# Editing a nanobody against Kelch-like protein 5

The target is an arthropod Kelch-like protein 5, possibly a single domain of it: MSKRRDGVGVGVVNGCLYALGGNDSSASNPNFSRFDCVERYDPKTDTWTMVAPMSVPRSEVGVCVLGDRLMAVGGYDGQQCLTLVEAYDPHLNEWEPVAPLKTGRAGLCVAVVKNLTQ

The starting nanobody, numbered sequentially like the target: QVQLQESGGGLVQAGGSLRLSCAASAALSDFDVVGWYRQAPGKERAAAAAASLSGRTAAADSVKGRFTISRDNAKNTVYLQMNSLKPEDTAVYYCAAFDLSGGPKVYWGQGTQVTVSS

Predicted starting complex, target first:
């Protein structure tokens, strides 16, 4: 049986791990099996907390940190590679859209990751 | 029961390098995220670096550019390459593996001491 939350994004902010989106590879319809959820792991308390979700479900989302904000960059929604970029503020527990990518296309979103790192 | 065992810690001079290894008793593909955590004297355990199954990585700002997490699925081993070490990197380093399916679950190693002398 395939693992759930395939292609989850990861980020580290203020000592906590964030897990973003992903895909339930066991879902009967793979085009509609992506998650918008974001979970925070606090090693101090050994707890996972569901925080504010992203605006759309996506897998293979790029993650980086700018200041104290967690950036969710592109990804794959089951039909296309996204240009959407959102920023999460841990103090407000809110996402806001920011300037999108020029290109959201990648072979199954692997190429989107390569474009971001070039 | 999943077991994680760290190795490669020790005493190193500031500016030096160490490579930590974490051997897993289960396939790394059974975990959605693997990572390294550290607990400095008198401090709380905090995330240092993490990697997803697809190879995406994250690092805390304090180690970004100096620490690189990697994985070797054939050997079921997670690595942490630590370069340009500073005295403030002195800590017990713990390997962790995360299963996000169902209820989230974390598996911890026993820890390995890294001491950076000035």
């Amino acid at each position: 049986m395939s693992k759930r939350r395939d292609g989850v994004g990861v980020g580290v902010v203020n000592g906590c791990l964030y897990a973003l989106g992903g895909n339930d590879s066991s879902a009967s319809n793979p085009n509609f099996s992506r998650f918008d959820c974001v979970e925070r792991y606090d090693p101090k308390t050994d707890t996972w907390t569901m925080v504010a979700p992203m605006s759309v479900p996506r897998s293979e989302v790029g993650v980086c940190v700018l200041g104290d904000r967690l950036m969710a960059v592109g990804g794959y929604d089951g039909q296309q590679c996204l240009t959407l970029v959102e920023a999460y503020d841990p103090h407000l527990n809110e996402w806001e859209p920011v300037a999108p990518l020029k290109t959201g296309r990648a072979g199954l979103c692997v190429a989107v990751v390569k474009n971001l790192t070039q | 029961q999943v077991q994680l065992q760290e190795s490669g810690g020790g005493l190193v001079q500031a500016g030096g390098s160490l490579r930590l290894s974490c051997a897993a008793s289960a396939a790394l593909s059974d975990f959605d995220v693997v990572g390294w955590y550290r607990q400095a004297p008198g401090k709380e355990r905090a995330a240092a670096a993490a990697a997803s199954l697809s190879g995406r990585t994250a690092a805390a700002d304090s180690v970004k550019g100096r620490f690189t997490i990697s994985r070797d699925n054939a050997k079921n081993t997670v690595y942490l390459q630590m370069n340009s070490l500073k005295p403030e990197d002195t800590a017990v380093y713990y390997c962790a593996a995360f299963d996000l399916s169902g209820g989230p679950k974390v598996y911890w190693g026993q820890g390995t001491q890294v001491t950076v002398s000035s």

All structures and outcomes here come from computational prediction, not from measurement.

## Candidate 1

Problem: What does the nanobody edit Leu53Arg do to affinity?

Solution: It raises predicted affinity and is carried forward. In CDR2, Leu53 has no stable contact, whereas arginine forms a salt bridge with target Asp6 and lies against target Arg4. Reaching this loop apparently outweighs the nearby like charge.

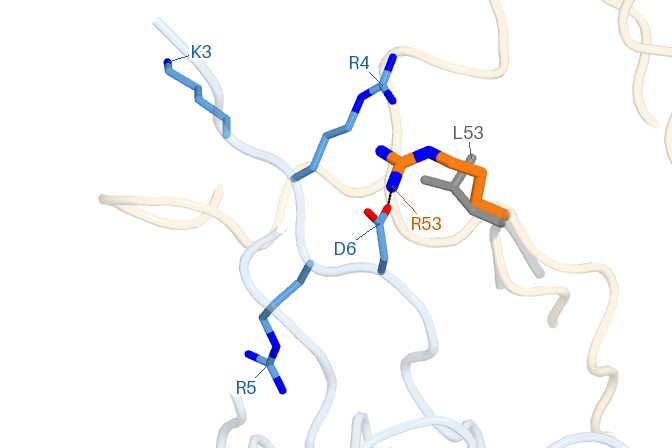
Leu53Arg, with the old side chain gray, the new one orange, and target Lys3, Arg4, Arg5 and Asp6 blue. Throughout, dashed lines are the polar contacts of just the one model drawn; the text counts only contacts that most of the models share.

## Candidate 2

Problem: How should Arg56Tyr/Ala58Met affect complex formation?

Solution: It is predicted to be strongly disfavoured, and both edits are dropped. Beforehand, Arg56 forms a salt bridge with target Glu60 and hydrogen-bonds to its backbone, while Ala58 rests on target Val10 and Gly11. The variant cannot be placed reliably, and neither CDR2 edit can be blamed alone.

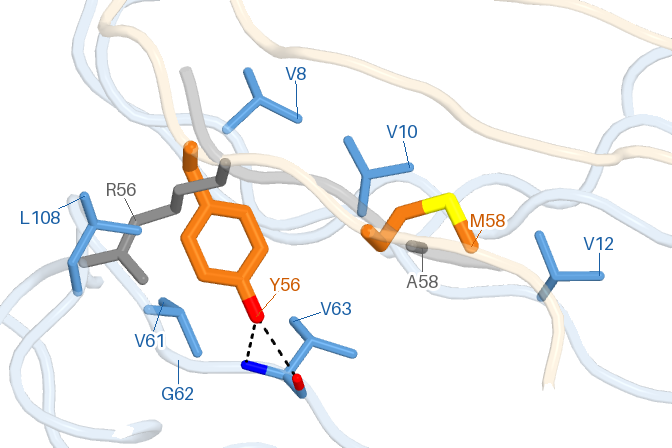
Arg56Tyr/Ala58Met, with target residues including Val10, Val12 and Val61.

## Candidate 3

Problem: Might the Val106Ile variant bind more poorly?

Solution: No; similar binding is expected, and valine stays. Both side chains sit in CDR3 against target Tyr41 and Trp48, so the extra carbon seems to add little. Binder Ser101 loses its hydrogen bond to the target's Lys3 backbone.

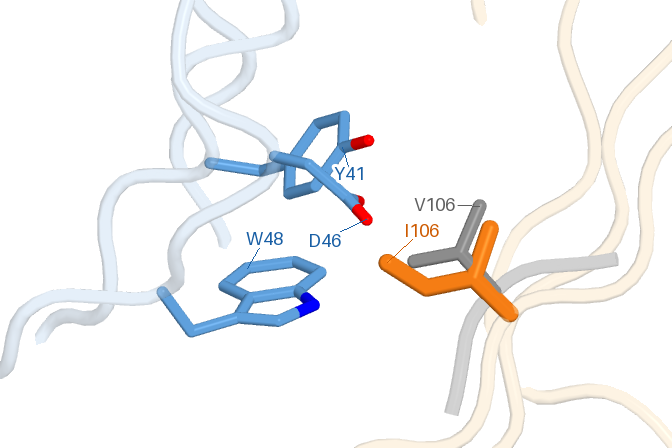
Val106Ile beside target Tyr41, Asp46 and Trp48.

## Candidate 4

Problem: What happens to affinity with Asp32Glu?

Solution: Predicted affinity hardly moves, and aspartate stays. Either CDR1 residue hydrogen-bonds to the backbone of target Arg5. The longer glutamate also leans on target Arg5 and Val8, without evident benefit.

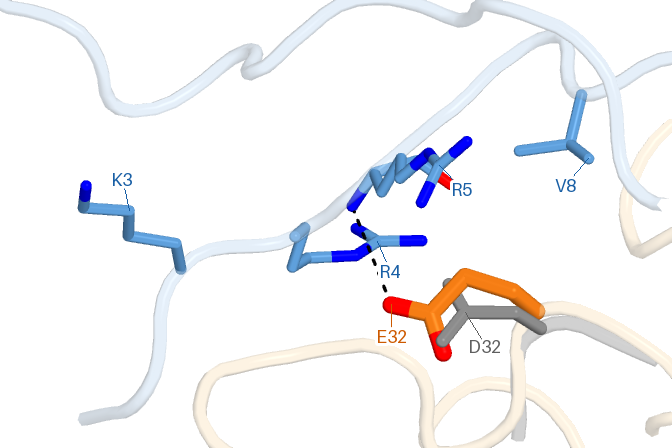
Asp32Glu near target Lys3, Arg4, Arg5 and Val8.

## Candidate 5

Problem: What do you predict for complex formation with Ser52Phe?

Solution: It is strongly disfavoured in the prediction, so serine stays. In CDR2, Ser52 only grazes target Val8 and Val10, and with phenylalanine no dependable binding arrangement emerges. Perhaps there is too little room for a ring.

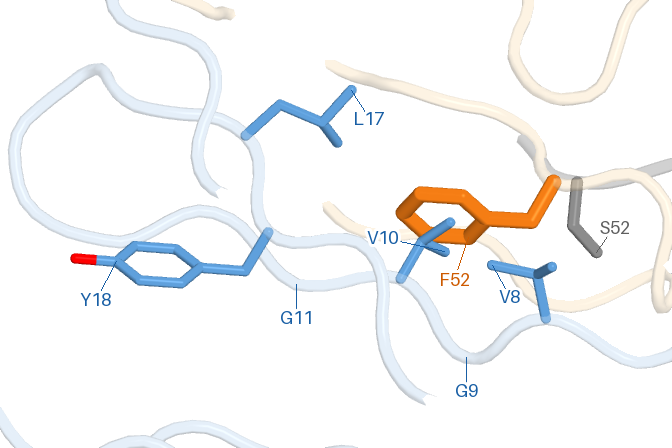
Ser52Phe laid onto the earlier design's pose, near target Val8, Val10 and Leu17.

## Candidate 6

Problem: Would you expect Val106Thr to weaken binding?

Solution: No; better binding is predicted, and the edit is kept. Valine lies against target Tyr41 and Trp48. Threonine, similar in shape, keeps the tyrosine contact and hydrogen-bonds to the tryptophan, while binder Trp108 gains a hydrogen bond to target Tyr41. Since isoleucine changes little, the hydroxyl probably matters more than bulk.

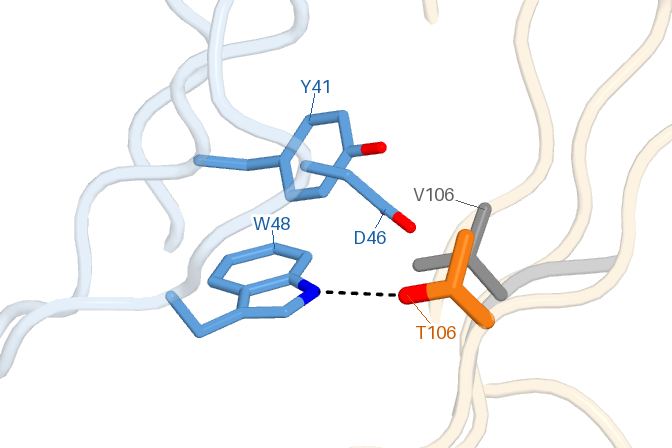
Val106Thr beside target Tyr41, Asp46 and Trp48.

## Candidate 7

Problem: What does Ala58Tyr/Pro104Leu do to affinity?

Solution: It sharply reduces predicted affinity, and the pair is discarded. Tyr58 adds target Val12 to alanine's contacts, and Leu104 in CDR3 reaches target Glu39 as well as Trp48. Binder Arg56 gains a hydrogen bond to the target's Val61 backbone, but framework Ala47 loses its backbone-to-backbone bond with target Gly15. The added bulk may shift the nanobody, though the two edits' effects cannot be separated.

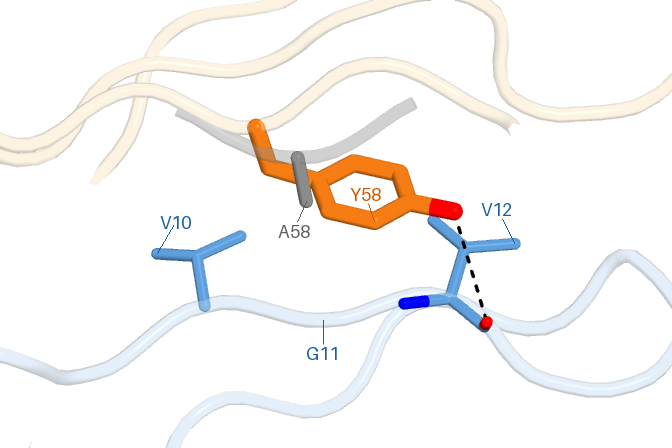
Ala58Tyr with target Val10, Gly11 and Val12.

## Candidate 8

Problem: How should complex formation respond to Ser29Gly?

Solution: It is predicted to be essentially unaffected, and serine stays. This CDR1 position loses a backbone hydrogen bond to target Arg4, and binder Asp30 loses its salt bridge to the same residue. Both contacts appear dispensable.

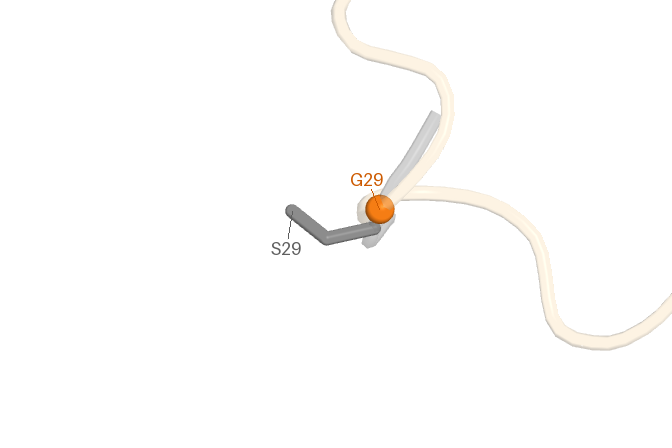
Ser29Gly, with no target residue near enough to draw.

## Candidate 9

Problem: Might Thr57Val make binding poorer?

Solution: No; modelled binding is similar, and threonine stays. Either CDR2 residue merely brushes target Val10, which may explain the indifference. Binder Arg56 stops resting against target Glu60 at no apparent cost.

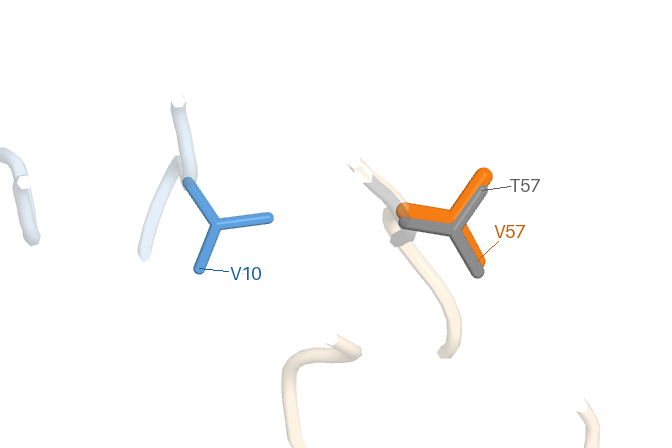
Thr57Val near target Val10.

## Candidate 10

Problem: How does Phe98Met affect affinity?

Solution: It raises computed affinity and joins the best design so far. Both CDR3 residues nestle against target Leu17, Tyr41 and Trp48, so the contacts do not explain the gain. Flexible methionine might fit this hydrophobic patch more comfortably than a rigid ring.

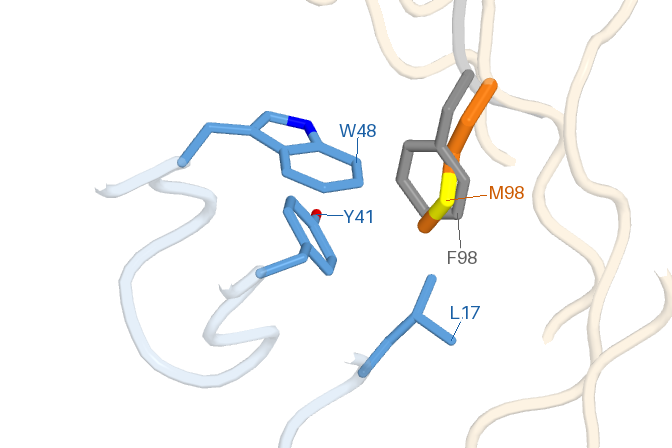
Phe98Met with target Leu17, Tyr41 and Trp48.

## Candidate 11

Problem: Can you predict the effect of Pro104Ala on complex formation?

Solution: Little change is predicted, and proline stays. Alanine preserves the contact with target Trp48, suggesting that proline's ring is not essential. Binder Arg53 also gains a hydrogen bond to the target's Arg5 backbone.

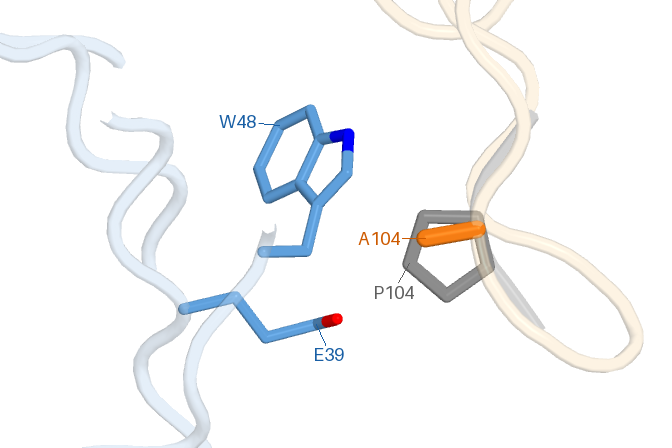
Pro104Ala near target Glu39 and Trp48.

## Candidate 12

Problem: Is the Ser101Thr variant likely to bind less well?

Solution: No; comparable binding is expected, and serine stays. Both CDR3 residues touch target Lys3 and hydrogen-bond to its backbone. Threonine gives up contact with target Ser2, and binder Arg56 loses its packing against target Glu60.

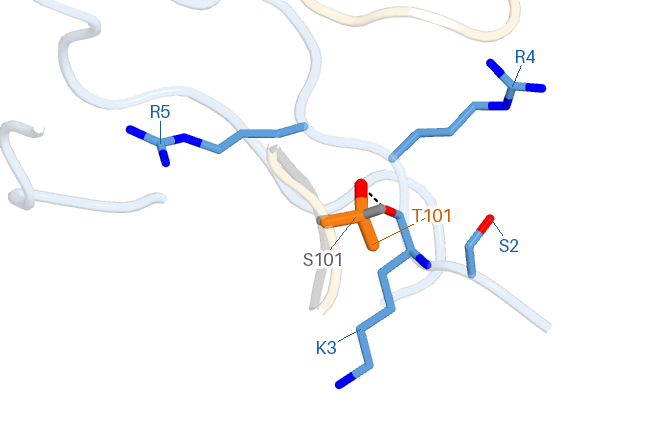
Ser101Thr beside target Ser2, Lys3, Arg4 and Arg5.

## Candidate 13

Problem: What does Arg56Lys do to affinity?

Solution: It leaves predicted affinity about level and is not adopted. Lysine keeps the salt bridge and packing with target Glu60 but lacks the hydrogen bond to its backbone. Framework Glu44 also loses a salt bridge with target Lys44. Neither lost bond seems critical.

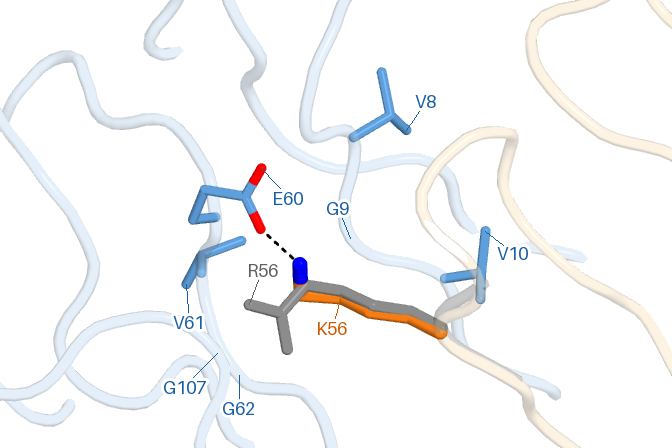
Arg56Lys, with target residues including Val10, Glu60 and Val61.

## Candidate 14

Problem: How should Ser29Tyr/Ala50Trp affect complex formation?

Solution: It is predicted to be heavily disfavoured, and neither edit is kept. Beforehand, Ser29 just skims target Arg4, and Ala50 in CDR2 lightly touches target Val10 and Leu17. The variant has no trustworthy placement. Tryptophan may crowd those target strands, but it is not tested alone.

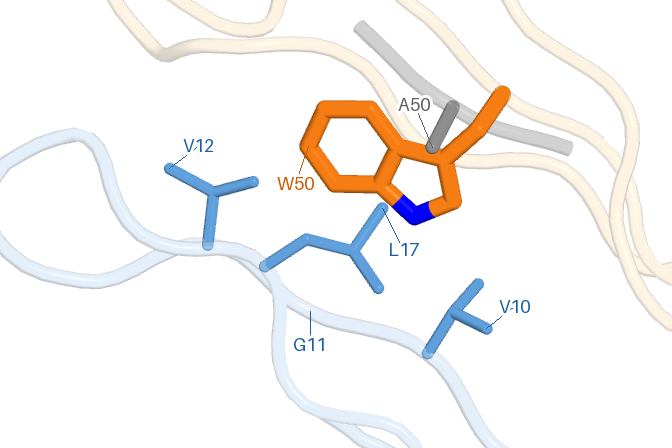
Ala50Trp with target Val10, Gly11, Val12 and Leu17.

## Candidate 15

Problem: Might the Arg56Ser/Asp99Gln variant bind more poorly?

Solution: No; it is expected to bind better, and both edits go forward. Ser56 trades arginine's contacts with target Glu60 for a hydrogen bond to the target's Val10 backbone. Binder Ser52 now meets target Val8 and bonds to its backbone, and binder Asp32 settles against target Arg5. Position 99 in CDR3 has no stable contact before or after. A smaller residue at 56 may let CDR2 sit closer, but removing the charge at 99 could also contribute.

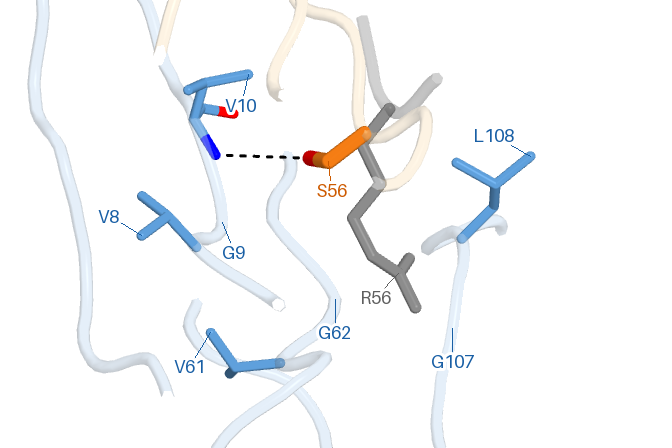
Arg56Ser, with target residues including Val8, Gly9 and Val10.

## Candidate 16

Problem: What becomes of affinity with Arg53Phe/Ser101Phe?

Solution: Predicted affinity is much the same, and the pair is set aside. Phe53 still touches target Arg4 but loses both the like-charge pairing and the salt bridge to target Asp6. Phe101 extends from target Lys3 to Arg4, Arg5, Asp24 and Phe35. Binder Ser29 and Ser56 gain contacts with target Arg4 and Gly9, respectively. Gains and losses may cancel.

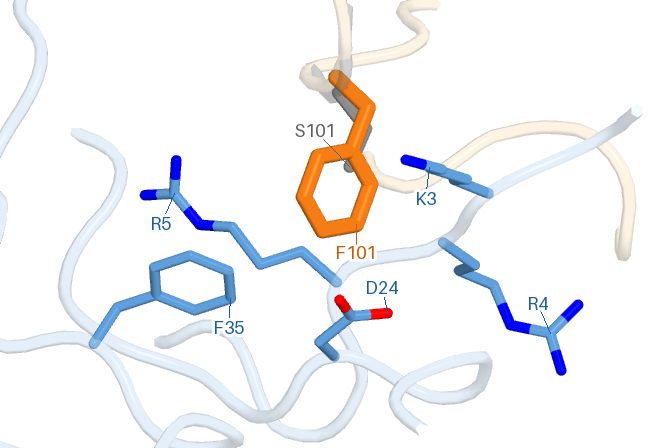
Ser101Phe among target Lys3, Arg4, Arg5, Asp24 and Phe35.

## Candidate 17

Problem: What do you predict for complex formation with Ala58Val?

Solution: It is predicted to be disfavoured, so alanine stays. Valine touches target Val12 as well as Val10 and Gly11, but binder Ser56 loses its hydrogen bond to the target's Val10 backbone. Extra bulk probably holds CDR2 away from this strand, consistent with the paired edits that place methionine or tyrosine here.

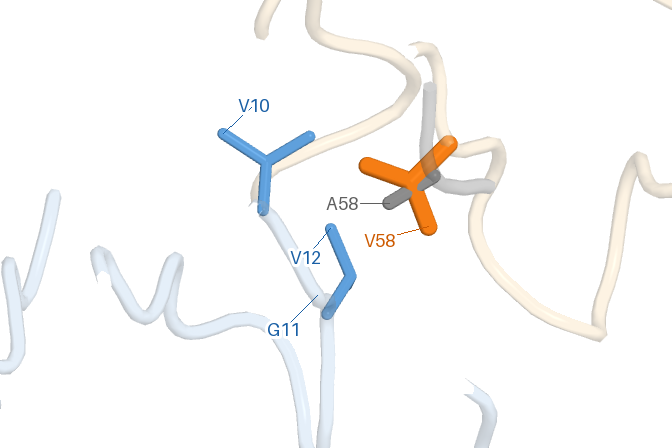
Ala58Val with target Val10, Gly11 and Val12.

## What this target wants

The best design overall carries Leu53Arg/Arg56Ser/Phe98Met/Asp99Gln/Val106Thr. Its interface is confidently modelled, and it is predicted to bind far better than the starting nanobody.

Its sequence: QVQLQESGGGLVQAGGSLRLSCAASAALSDFDVVGWYRQAPGKERAAAAAASRSGSTAAADSVKGRFTISRDNAKNTVYLQMNSLKPEDTAVYYCAAMQLSGGPKTYWGQGTQVTVSS

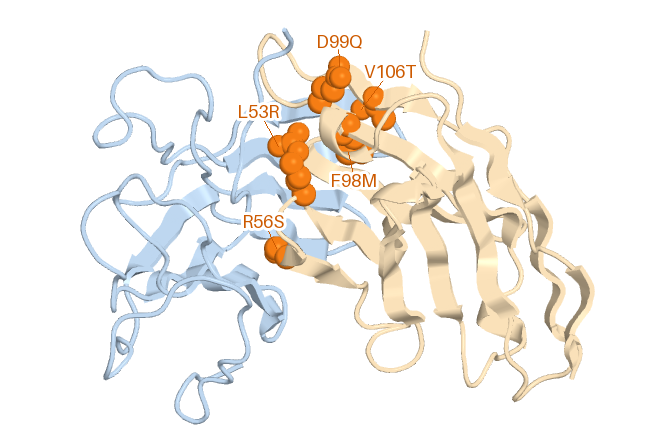
The final complex, with the target pale blue, the binder pale orange, and side chains that differ from the start as orange spheres.

The predictions favour hydrophobic cover over target Leu17, Tyr41 and Trp48, supplied by binder Met98, Leu100 and Pro104, with hydrogen bonds from Thr106 and Trp108. The nanobody's framework also contributes through Tyr37, Glu44 and Arg45 around target Tyr41 to Lys44, and through Ala47 at target Val12 and Gly15.

Along target Val8 to Gly11, they favour small CDR2 residues: alanine at 58, and serines at 52 and 56 that bond to the target's backbone, although Ser56 is tested only alongside Gln99. At binder position 53, arginine reaching target Asp6 is preferred to leucine.

They argue against bulk at binder positions 52 and 58, and possibly at 50 and 56. Extra contacts alone do not promise better predicted binding, especially when they cost a hydrogen bond to the target's backbone.